# Interface edits in a minibinder designed against RelE

The target was the addiction module toxin RelE from Bacteria candidate phyla.

Target sequence: MEFRQLQKFSKELKRFSKKYRSLQADVAKLQDVLKMLPLGTGSKHWNKLHISDDGNIVIFKVRLSCASLKGQSLFRIIYAHNAKNKEVVLIDFIELYYKGEKANEDRDLIKEYLNSFI

Starting minibinder sequence: QFESMIRFMRRVLEKFAKKFNLSPEFVRQAEEEVREAEEEMRRALEENGDDSEERDDMFEFIFLNALAKLARIFMAAQQ

A model of the two together, with the target as the first chain:
């Protein structure tokens, strides 16, 4: 299993970390959980947004708890569980956003991601 | 509520203890983390009152912290 931060996610994490100093650690905790439970916990805080036609790529939206906000889950992470390569599962972080800036994910980023594996 | 989260963590512990044939010491460490998480959730309920959104956020925060600790114990046991 390999974790990757795509360009948009990495830029937003850097930008938000200036104000929300815990955020890098909050993401690291999520990564540790994903090593154990790559398809999530099944809670209402984990949502499947899309399953690719061959079933090998699943897009998730997860609520990220933020220690700098006293544990409030005001961030969203869009990640892919990508089993397209049978030898290694990829966990690709596509987008990080703050509910105070926008309500929903960038669907064009998800579309671009999926199309790059056709 | 948080009781289902605690049950979920215990199911995860049981599954991984069998899968990796964890020693009693690693099982005991993981059980301690689950017990501590339950105590934290109970304390958070008392301190945050009945605000369901704030309460649910605090439970999720404690839950993910505890799951991350379990993951670290399981990774350490495999070395």
């Amino acid at each position: 299993m390999e974790f990757r931060q795509l360009q948009k996610f990495s830029k937003e994490l850097k930008r938000f970390s200036k104000k929300y100093r815990s955020l890098q650690a909050d993401v690291a905790k999520l990564q540790d959980v994903l090593k154990m439970l790559p398809l999530g916990t099944g809670s209402k805080h984990w949502n499947k947004l899309h399953i690719s036609d061959d079933g090998n790529i699943v897009i998730f939206k997860v609520r990220l708890s933020c220690a700098s906000l006293k544990g409030q889950s005001l961030f969203r992470i869009i990640y892919a569980h990508n089993a397209k390569n049978k030898e290694v599962v990829l966990i690709d972080f596509i987008e990080l956003y703050y509910k105070g800036e926008k309500a929903n994910e960038d669907r064009d980023l998800i579309k671009e991601y999926l199309n790059s594996f056709i | 509520q948080f009781e289902s989260m605690i049950r979920f963590m215990r199911r995860v512990l049981e599954k991984f203890a069998k899968k990796f044939n964890l020693s009693p010491e690693f099982v005991r460490q993981a059980e301690e983390e689950v017990r501590e998480a339950e105590e934290e959730m109970r304390r958070a309920l008392e301190e945050n009152g009945d605000d369901s959104e704030e309460r649910d956020d605090m439970f999720e925060f404690i839950f993910l912290n505890a799951l991350a600790k379990l993951a670290r114990i399981f990774m350490a046991a495999q070395q």

All structures and effects on binding described here were predicted by computation, not measured.

## 1. A68P/R72I

A68P/R72I was predicted to bind much more weakly than the starting design, which remained the template. In the binder's third helix, Ala68 had rested against target Lys29, and Arg72 had formed a salt bridge with target Asp32. The edited binder could not be placed reliably. Proline disrupts helical hydrogen bonding and isoleucine cannot pair with a charge, so either could have been responsible.

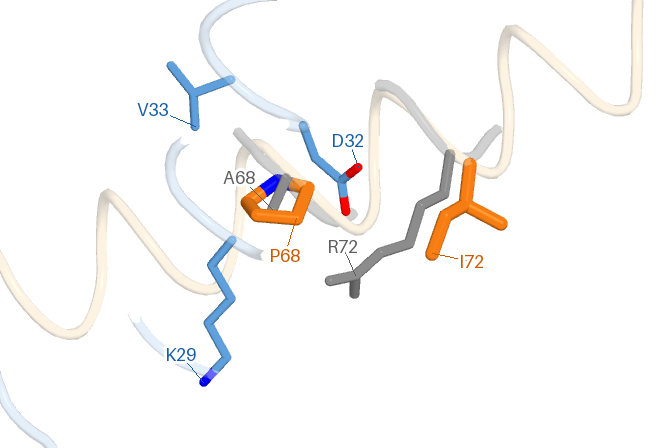
A68P/R72I near target Lys29, Asp32 and Val33, with old side chains gray, new ones orange and target residues blue. The close-ups each come from a single predicted structure, whose polar contacts are dashed; some don't hold up in repeat predictions, and the text doesn't count them.

## 2. F16T/L64G

F16T/L64G was computed to be strongly unfavorable. Phe16, in the binder's first helix, had covered target Met36, but threonine made no lasting contact. In the third helix, Gly64 only grazed target Val33, against which leucine had packed, and binder Asp57 lost its hold on target Ser73. Both edits removed nonpolar surface, which probably left the target's hydrophobic patch poorly covered.

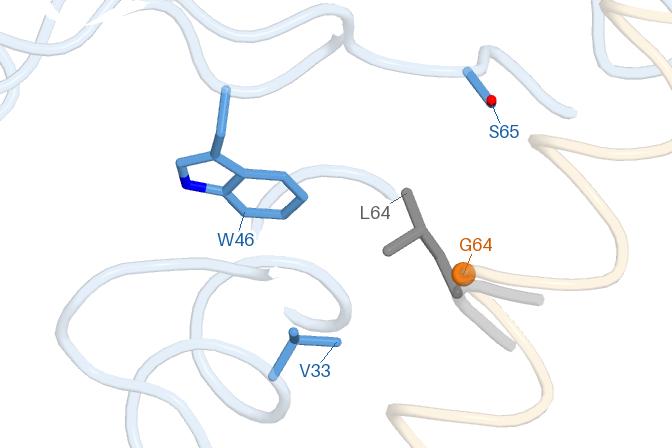
L64G beside target Val33, Trp46 and Ser65.

## 3. F8R/A71M

Much weaker binding was predicted for F8R/A71M. Phe8, in the first helix, had lain against target Leu37 and Thr41; arginine kept Thr41 and hydrogen-bonded to its backbone but left Leu37. Met71 added target Lys35 to alanine's contacts with Asp32 and Met36. Binder Glu60 gained a hydrogen bond to target Ser43, while binder Val12 and Met75 lost Met36 and Lys35, respectively. The new polar contacts may not have repaid the lost hydrophobic packing.

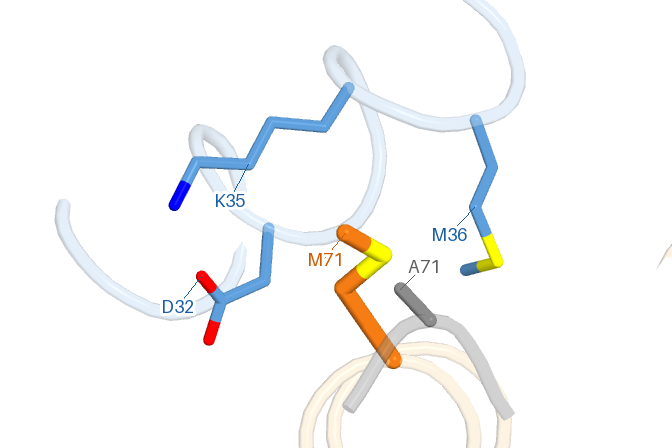
A71M with target Asp32, Lys35 and Met36.

## 4. F61L/F74W

F61L/F74W was predicted to be neutral, and the template was retained. In the third helix, Leu61 preserved phenylalanine's contacts with target loop residues Ser65 and Gly71 but not with target Ala67. Trp74 stayed on target Met36 and also reached Lys35. Either both hydrophobic replacements were tolerated or a loss at one offset a gain at the other.

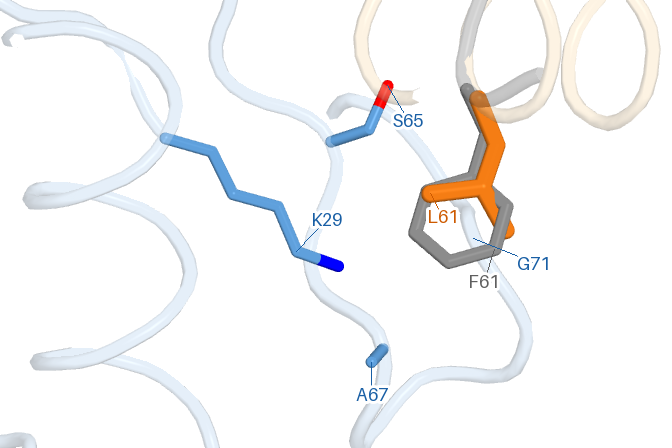
F61L among target Lys29, Ser65, Ala67 and Gly71.

## 5. L64K/R72E

L64K/R72E was predicted to be highly deleterious, and no dependable binding arrangement emerged. Lysine brought a charge to the position where binder Leu64 had packed against target Val33. Glutamate turned the salt-bridge partner of target Asp32 into a like charge. Burial of the first charge and repulsion of the second were both plausible penalties.

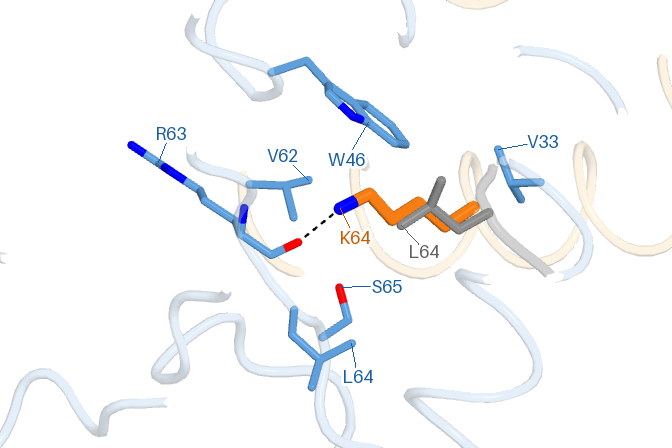
L64K with target Val33, Trp46, Val62, Arg63, Leu64 and Ser65.

## 6. D56K/M75F

Predicted binding was essentially unchanged by D56K/M75F, which was not adopted. Early in the third helix, Lys56 gave up aspartate's salt bridge with target Lys44, and neighboring Asp57 stopped packing against target Ser73. At the far end, Phe75 kept methionine's contact with target Lys35 and added Met36. The salt bridge may have contributed little, or the added packing may have compensated.

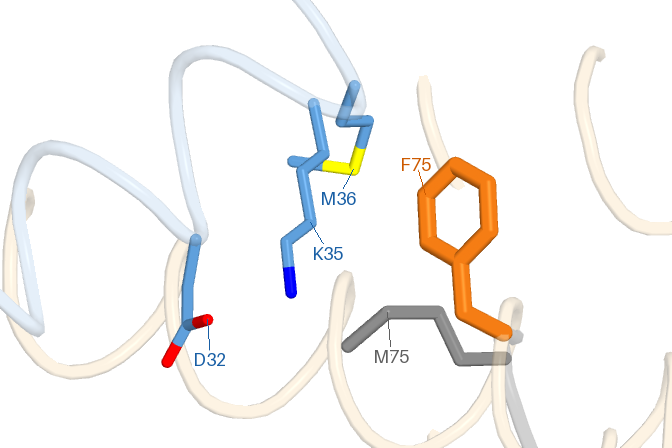
M75F next to target Asp32, Lys35 and Met36.

## 7. N65Y/A68T

N65Y/A68T was computed to be very unfavorable, leaving the binder's position uncertain. Binder Asn65 and Ala68 had both touched target Lys29, the asparagine also through a hydrogen bond. Tyrosine is much bulkier than asparagine, and β-branched threonine suits a helix less well than alanine, so the pair may have crowded this lysine.

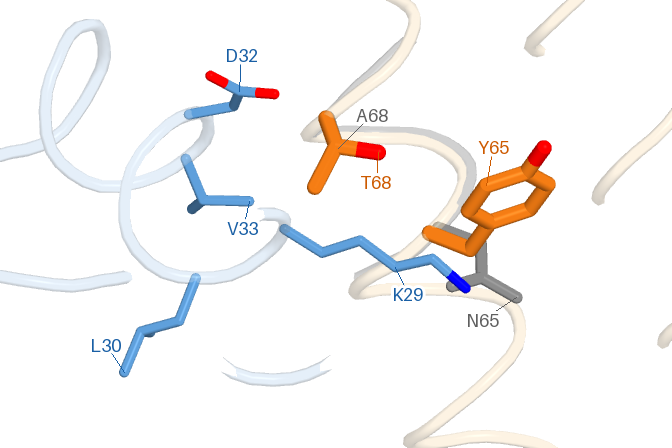
N65Y/A68T laid onto the template's pose, near target Lys29, Leu30, Asp32 and Val33.

## 8. D57N/L67Y

The D57N/L67Y design was predicted to bind far more weakly. Binder Asp57 had packed against target Gln72 and Ser73 and hydrogen-bonded to the Ser73 backbone, whereas asparagine merely brushed target His45 and Arg63. Tyr67, midway along the third helix, retained leucine's contacts with target Val33, Met36 and Leu37. However, binder Val12 lost Met36 and binder Phe61 lost target Ala67. The lost loop attachment, displacement by the larger ring, or both could explain the result.

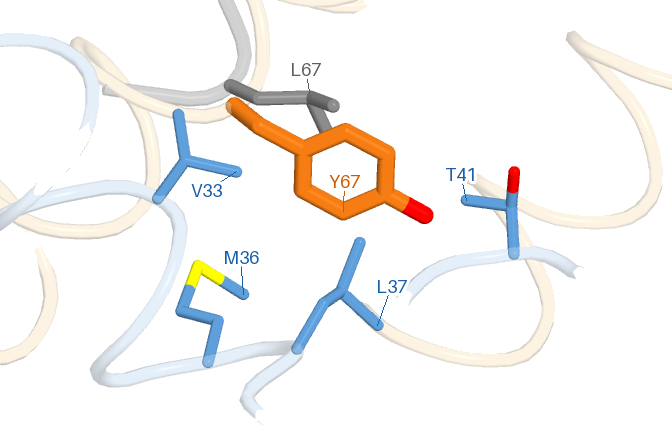
L67Y against target Val33, Met36, Leu37 and Thr41.

## 9. F16K/D57T

F16K/D57T was also predicted to be strongly deleterious. Lys16 scarcely reached target Met36, which phenylalanine had covered. Thr57 still touched target Gln72 but lacked aspartate's packing and hydrogen bond at Ser73. As with asparagine, removing the carboxylate coincided with release of Ser73, although the simultaneous loss of Phe16 prevented a firm attribution.

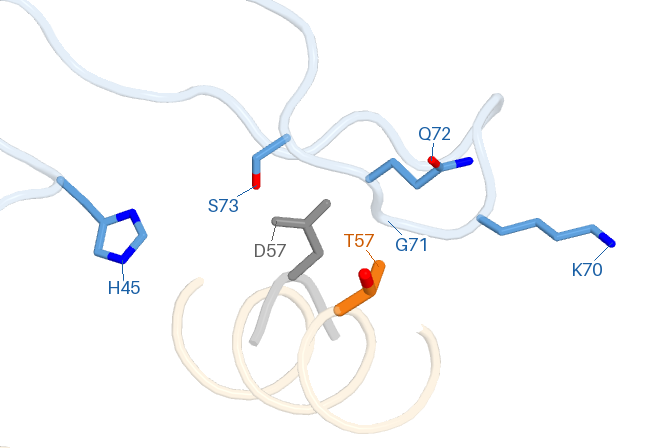
D57T with target His45, Lys70, Gly71, Gln72 and Ser73.

## 10. F63R/F74M

F63R/F74M had no clear effect on predicted binding, so the template stood. Binder Arg63 preserved phenylalanine's packing against target Thr41 and added hydrogen bonds to Thr41 and Ser43. Binder Asp56 gained packing against target Lys44, and Asp57 a hydrogen bond to target His45. Met74, however, made only marginal contact with target Met36. A polar residue seemed acceptable facing this hydroxyl-bearing loop, with any gain perhaps canceled by losing the Phe74 ring.

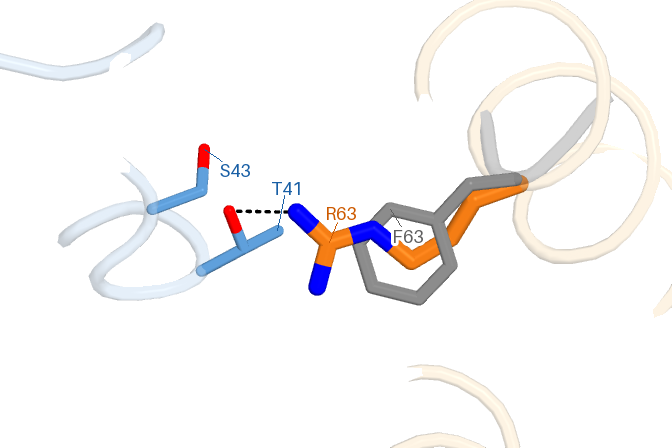
F63R beside target Thr41 and Ser43.

## 11. V12A/E60V

V12A/E60V was predicted to bind more weakly, though the decline was not drastic. In the first helix, Ala12 no longer held valine's contacts with target Met36 and Leu37. In the third, Val60 packed against target His45 as glutamate had. The shorter side chain at position 12 probably cost hydrophobic contact, and valine at 60 could offer no side-chain hydrogen bonds to its polar surroundings.

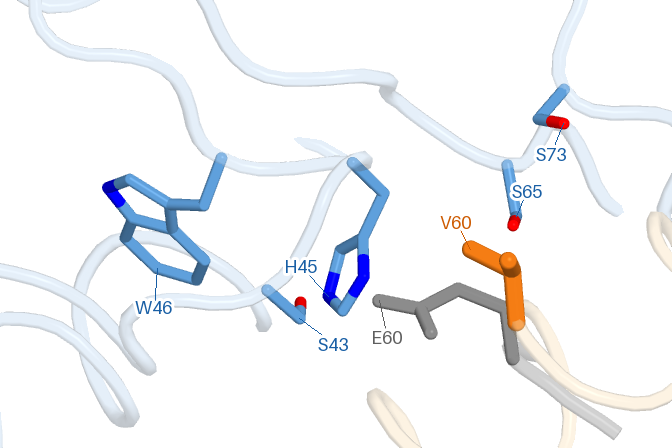
E60V among target Ser43, His45, Trp46, Ser65 and Ser73.

## 12. F8H/A68P

F8H/A68P was computed to be markedly unfavorable and gave no trustworthy complex. Histidine put a more polar ring where binder Phe8 had met target Leu37 and Thr41, and proline again replaced the alanine facing target Lys29. Both Pro68 designs fared alike, consistent with distortion of the third helix, but neither isolated that edit.

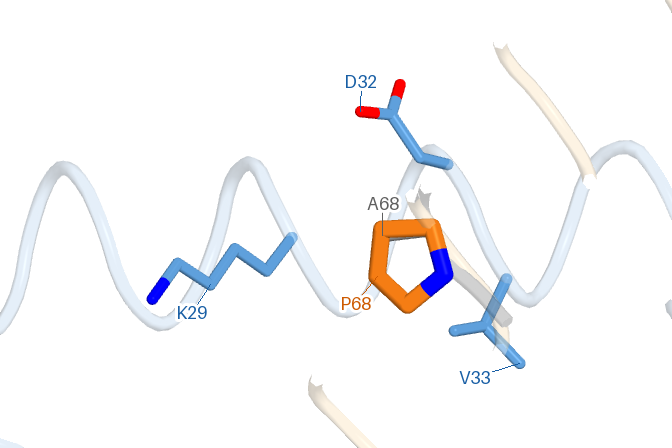
A68P near target Lys29, Asp32 and Val33.

## 13. L64V/A71Y

L64V/A71Y was predicted to bind more tightly and became the template. Binder Val64 only skimmed target Lys29 and Val33, having lost leucine's firmer packing on the latter. Tyr71 kept alanine's contacts with target Asp32 and Met36 and extended to Lys35, which binder Met75 released. Binder Asp56 gained packing against target Lys44, while Asp57 and Glu60 gained hydrogen bonds to target His45 and Ser43, respectively.

A broad ring lying along the target helix could plausibly have outweighed the smaller valine. Met71 had reached the same residues in a design computed to be far poorer, so either ring shape mattered or the accompanying F8R had masked a benefit.

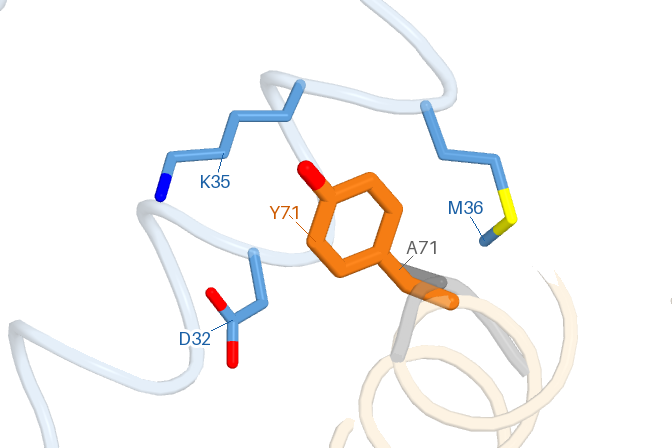
A71Y against target Asp32, Lys35 and Met36.

## 14. F63Q/V64I

F63Q/V64I was predicted to be beneficial relative to the new template and replaced it, carrying Tyr71 forward. Binder Gln63 made only faint contact with target Thr41, against which phenylalanine had packed. Ile64, one carbon larger than valine, restored packing against target Val33. Better filling of this hydrophobic site was a likely contributor, although glutamine may also have suited the polar loop nearby.

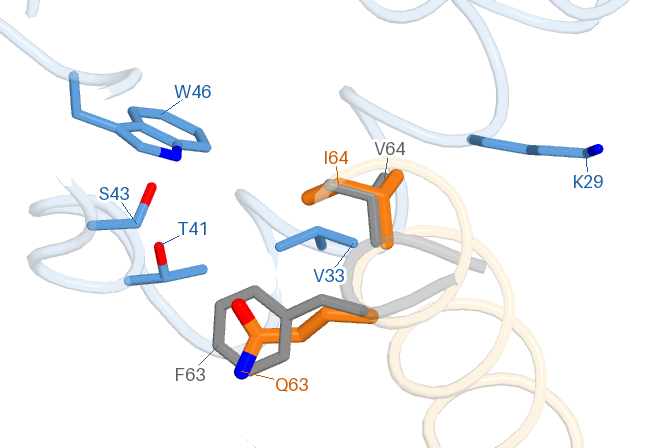
F63Q/V64I with target Lys29, Val33, Thr41, Ser43 and Trp46.

## 15. A68S/L70M

A68S/L70M was computed to be neutral and was not retained. Ser68 kept alanine's contact with target Lys29 and both touched and hydrogen-bonded to target Asp32. Binder Leu70 had only a slight contact with target Met36, and methionine had no persistent one. Binder Ile64 gained Lys29, while Leu67 lost target Leu37. Serine was apparently small enough to fit, but its hydrogen bond brought no net predicted gain in this pairing.

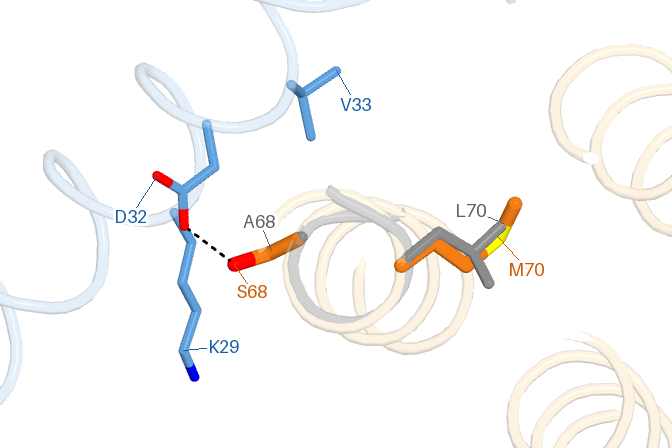
A68S/L70M near target Lys29, Asp32 and Val33.

## 16. Q63A/A68K

Far weaker binding was predicted for Q63A/A68K, whose placement on the target was unresolved. Alanine removed a side chain that had hardly engaged target Thr41. Lysine introduced a long, positively charged side chain where Ala68 had met target Lys29. Crowding or repulsion there seemed the likelier cause, despite the nearby target Asp32.

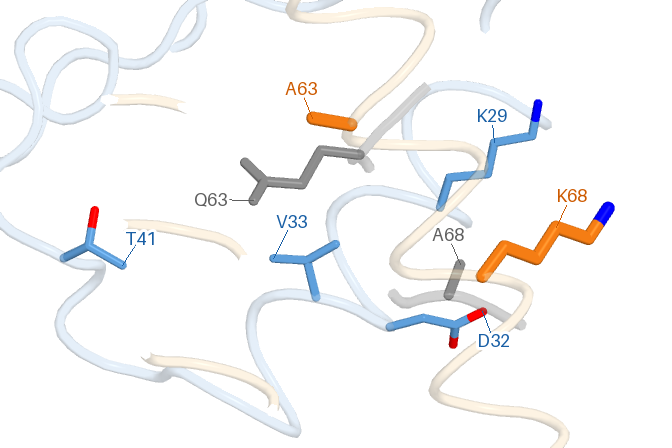
Q63A/A68K with target Lys29, Asp32, Val33 and Thr41.

## 17. F8Y/A68L

F8Y/A68L was predicted to be severely deleterious, again without a credible bound arrangement. Tyrosine added a hydroxyl to the binder ring that had contacted target Leu37 and Thr41, and leucine added bulk opposite target Lys29. Because leucine is uncharged and favors helices, the result suggested limited room at position 68, though a penalty from Tyr8 could not be excluded.

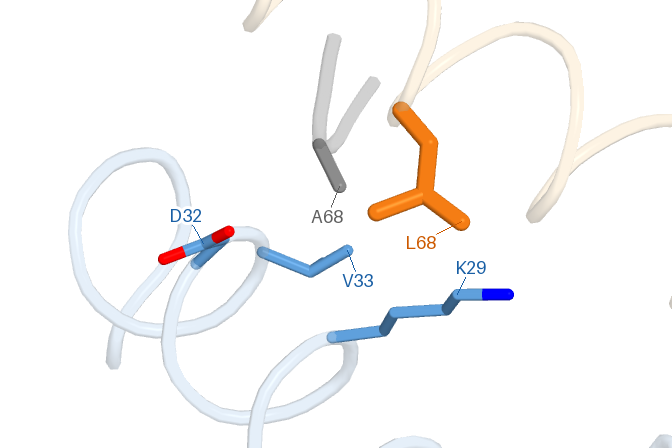
A68L beside target Lys29, Asp32 and Val33.

## 18. E54P/L67I

E54P/L67I was computed to be strongly unfavorable. Neither glutamate nor proline at binder position 54, near the start of the third helix, engaged the target consistently. Ile67 kept target Val33 and Leu37 but lost leucine's contact with Met36. Binder Asp57 exchanged its hydrogen bond to target His45 for one to Ser73 and a salt bridge with target Arg63, while Glu60 lost a hydrogen bond to target Trp46. Altered branching at 67 or a proline-induced backbone shift could have disturbed the fit.

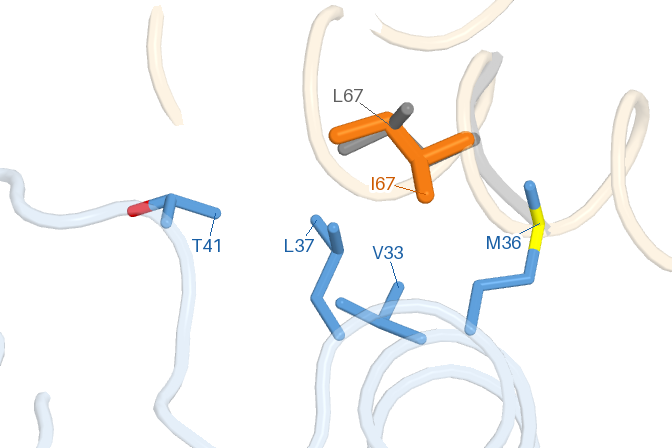
L67I against target Val33, Met36, Leu37 and Thr41.

## 19. E53R/I64M

E53R/I64M was predicted to bind about as tightly as the template, which was kept. Binder Glu53 had been only loosely in touch with target Lys99, and arginine found no stable partner. Met64 preserved isoleucine's contact with target Val33 and extended to Leu30 and Trp46. The wider contact gave no net predicted benefit, perhaps because methionine's flexibility or the charge reversal offset it.

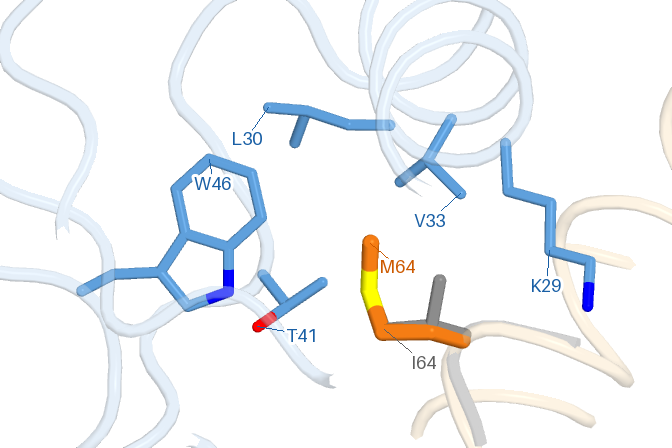
I64M among target Lys29, Leu30, Val33, Thr41 and Trp46.

## Final design and requirements of the target

Design 14 was the best overall. It differed from the start by F63Q/L64I/A71Y, had a confidently modelled interface and was predicted to bind much more tightly.

Final sequence: QFESMIRFMRRVLEKFAKKFNLSPEFVRQAEEEVREAEEEMRRALEENGDDSEERDDMFEFIQINALAKLYRIFMAAQQ

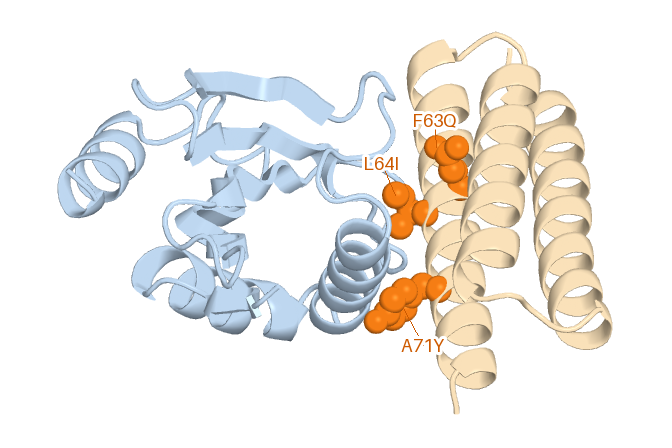
The final complex, with the target pale blue, the binder pale orange and side chains that differ from the start as orange spheres.

Because edits always came in pairs, preferences at individual positions remained inferences. The predictions favored hydrophobic coverage of target Val33, Met36 and Leu37, supplied by binder Phe8, Val12, Phe16, Leu67 and Phe74. They also favored a medium-sized nonpolar residue at 64, with isoleucine in the best design and methionine comparable, and tyrosine at 71 across target Asp32, Lys35 and Met36.

At the target's loops, the predictions favored binder Asp57, hydrogen-bonded to His45 and the Ser73 backbone, and Glu60, hydrogen-bonded to Ser43 and Trp46. Binder position 61 accepted phenylalanine or leucine, position 63 accepted polar side chains, and the Asp56 salt bridge appeared dispensable. Opposite target Lys29, the predictions favored Asn65 and a small residue at 68, either alanine or serine.

The designs predicted to bind more weakly pointed to avoiding proline in the third helix, anything larger than serine at 68, glycine or lysine at 64, and smaller or more polar replacements for the first helix's contact residues. Replacing Asp57, Leu67 or Arg72 likewise occurred only in designs computed to be strongly unfavorable.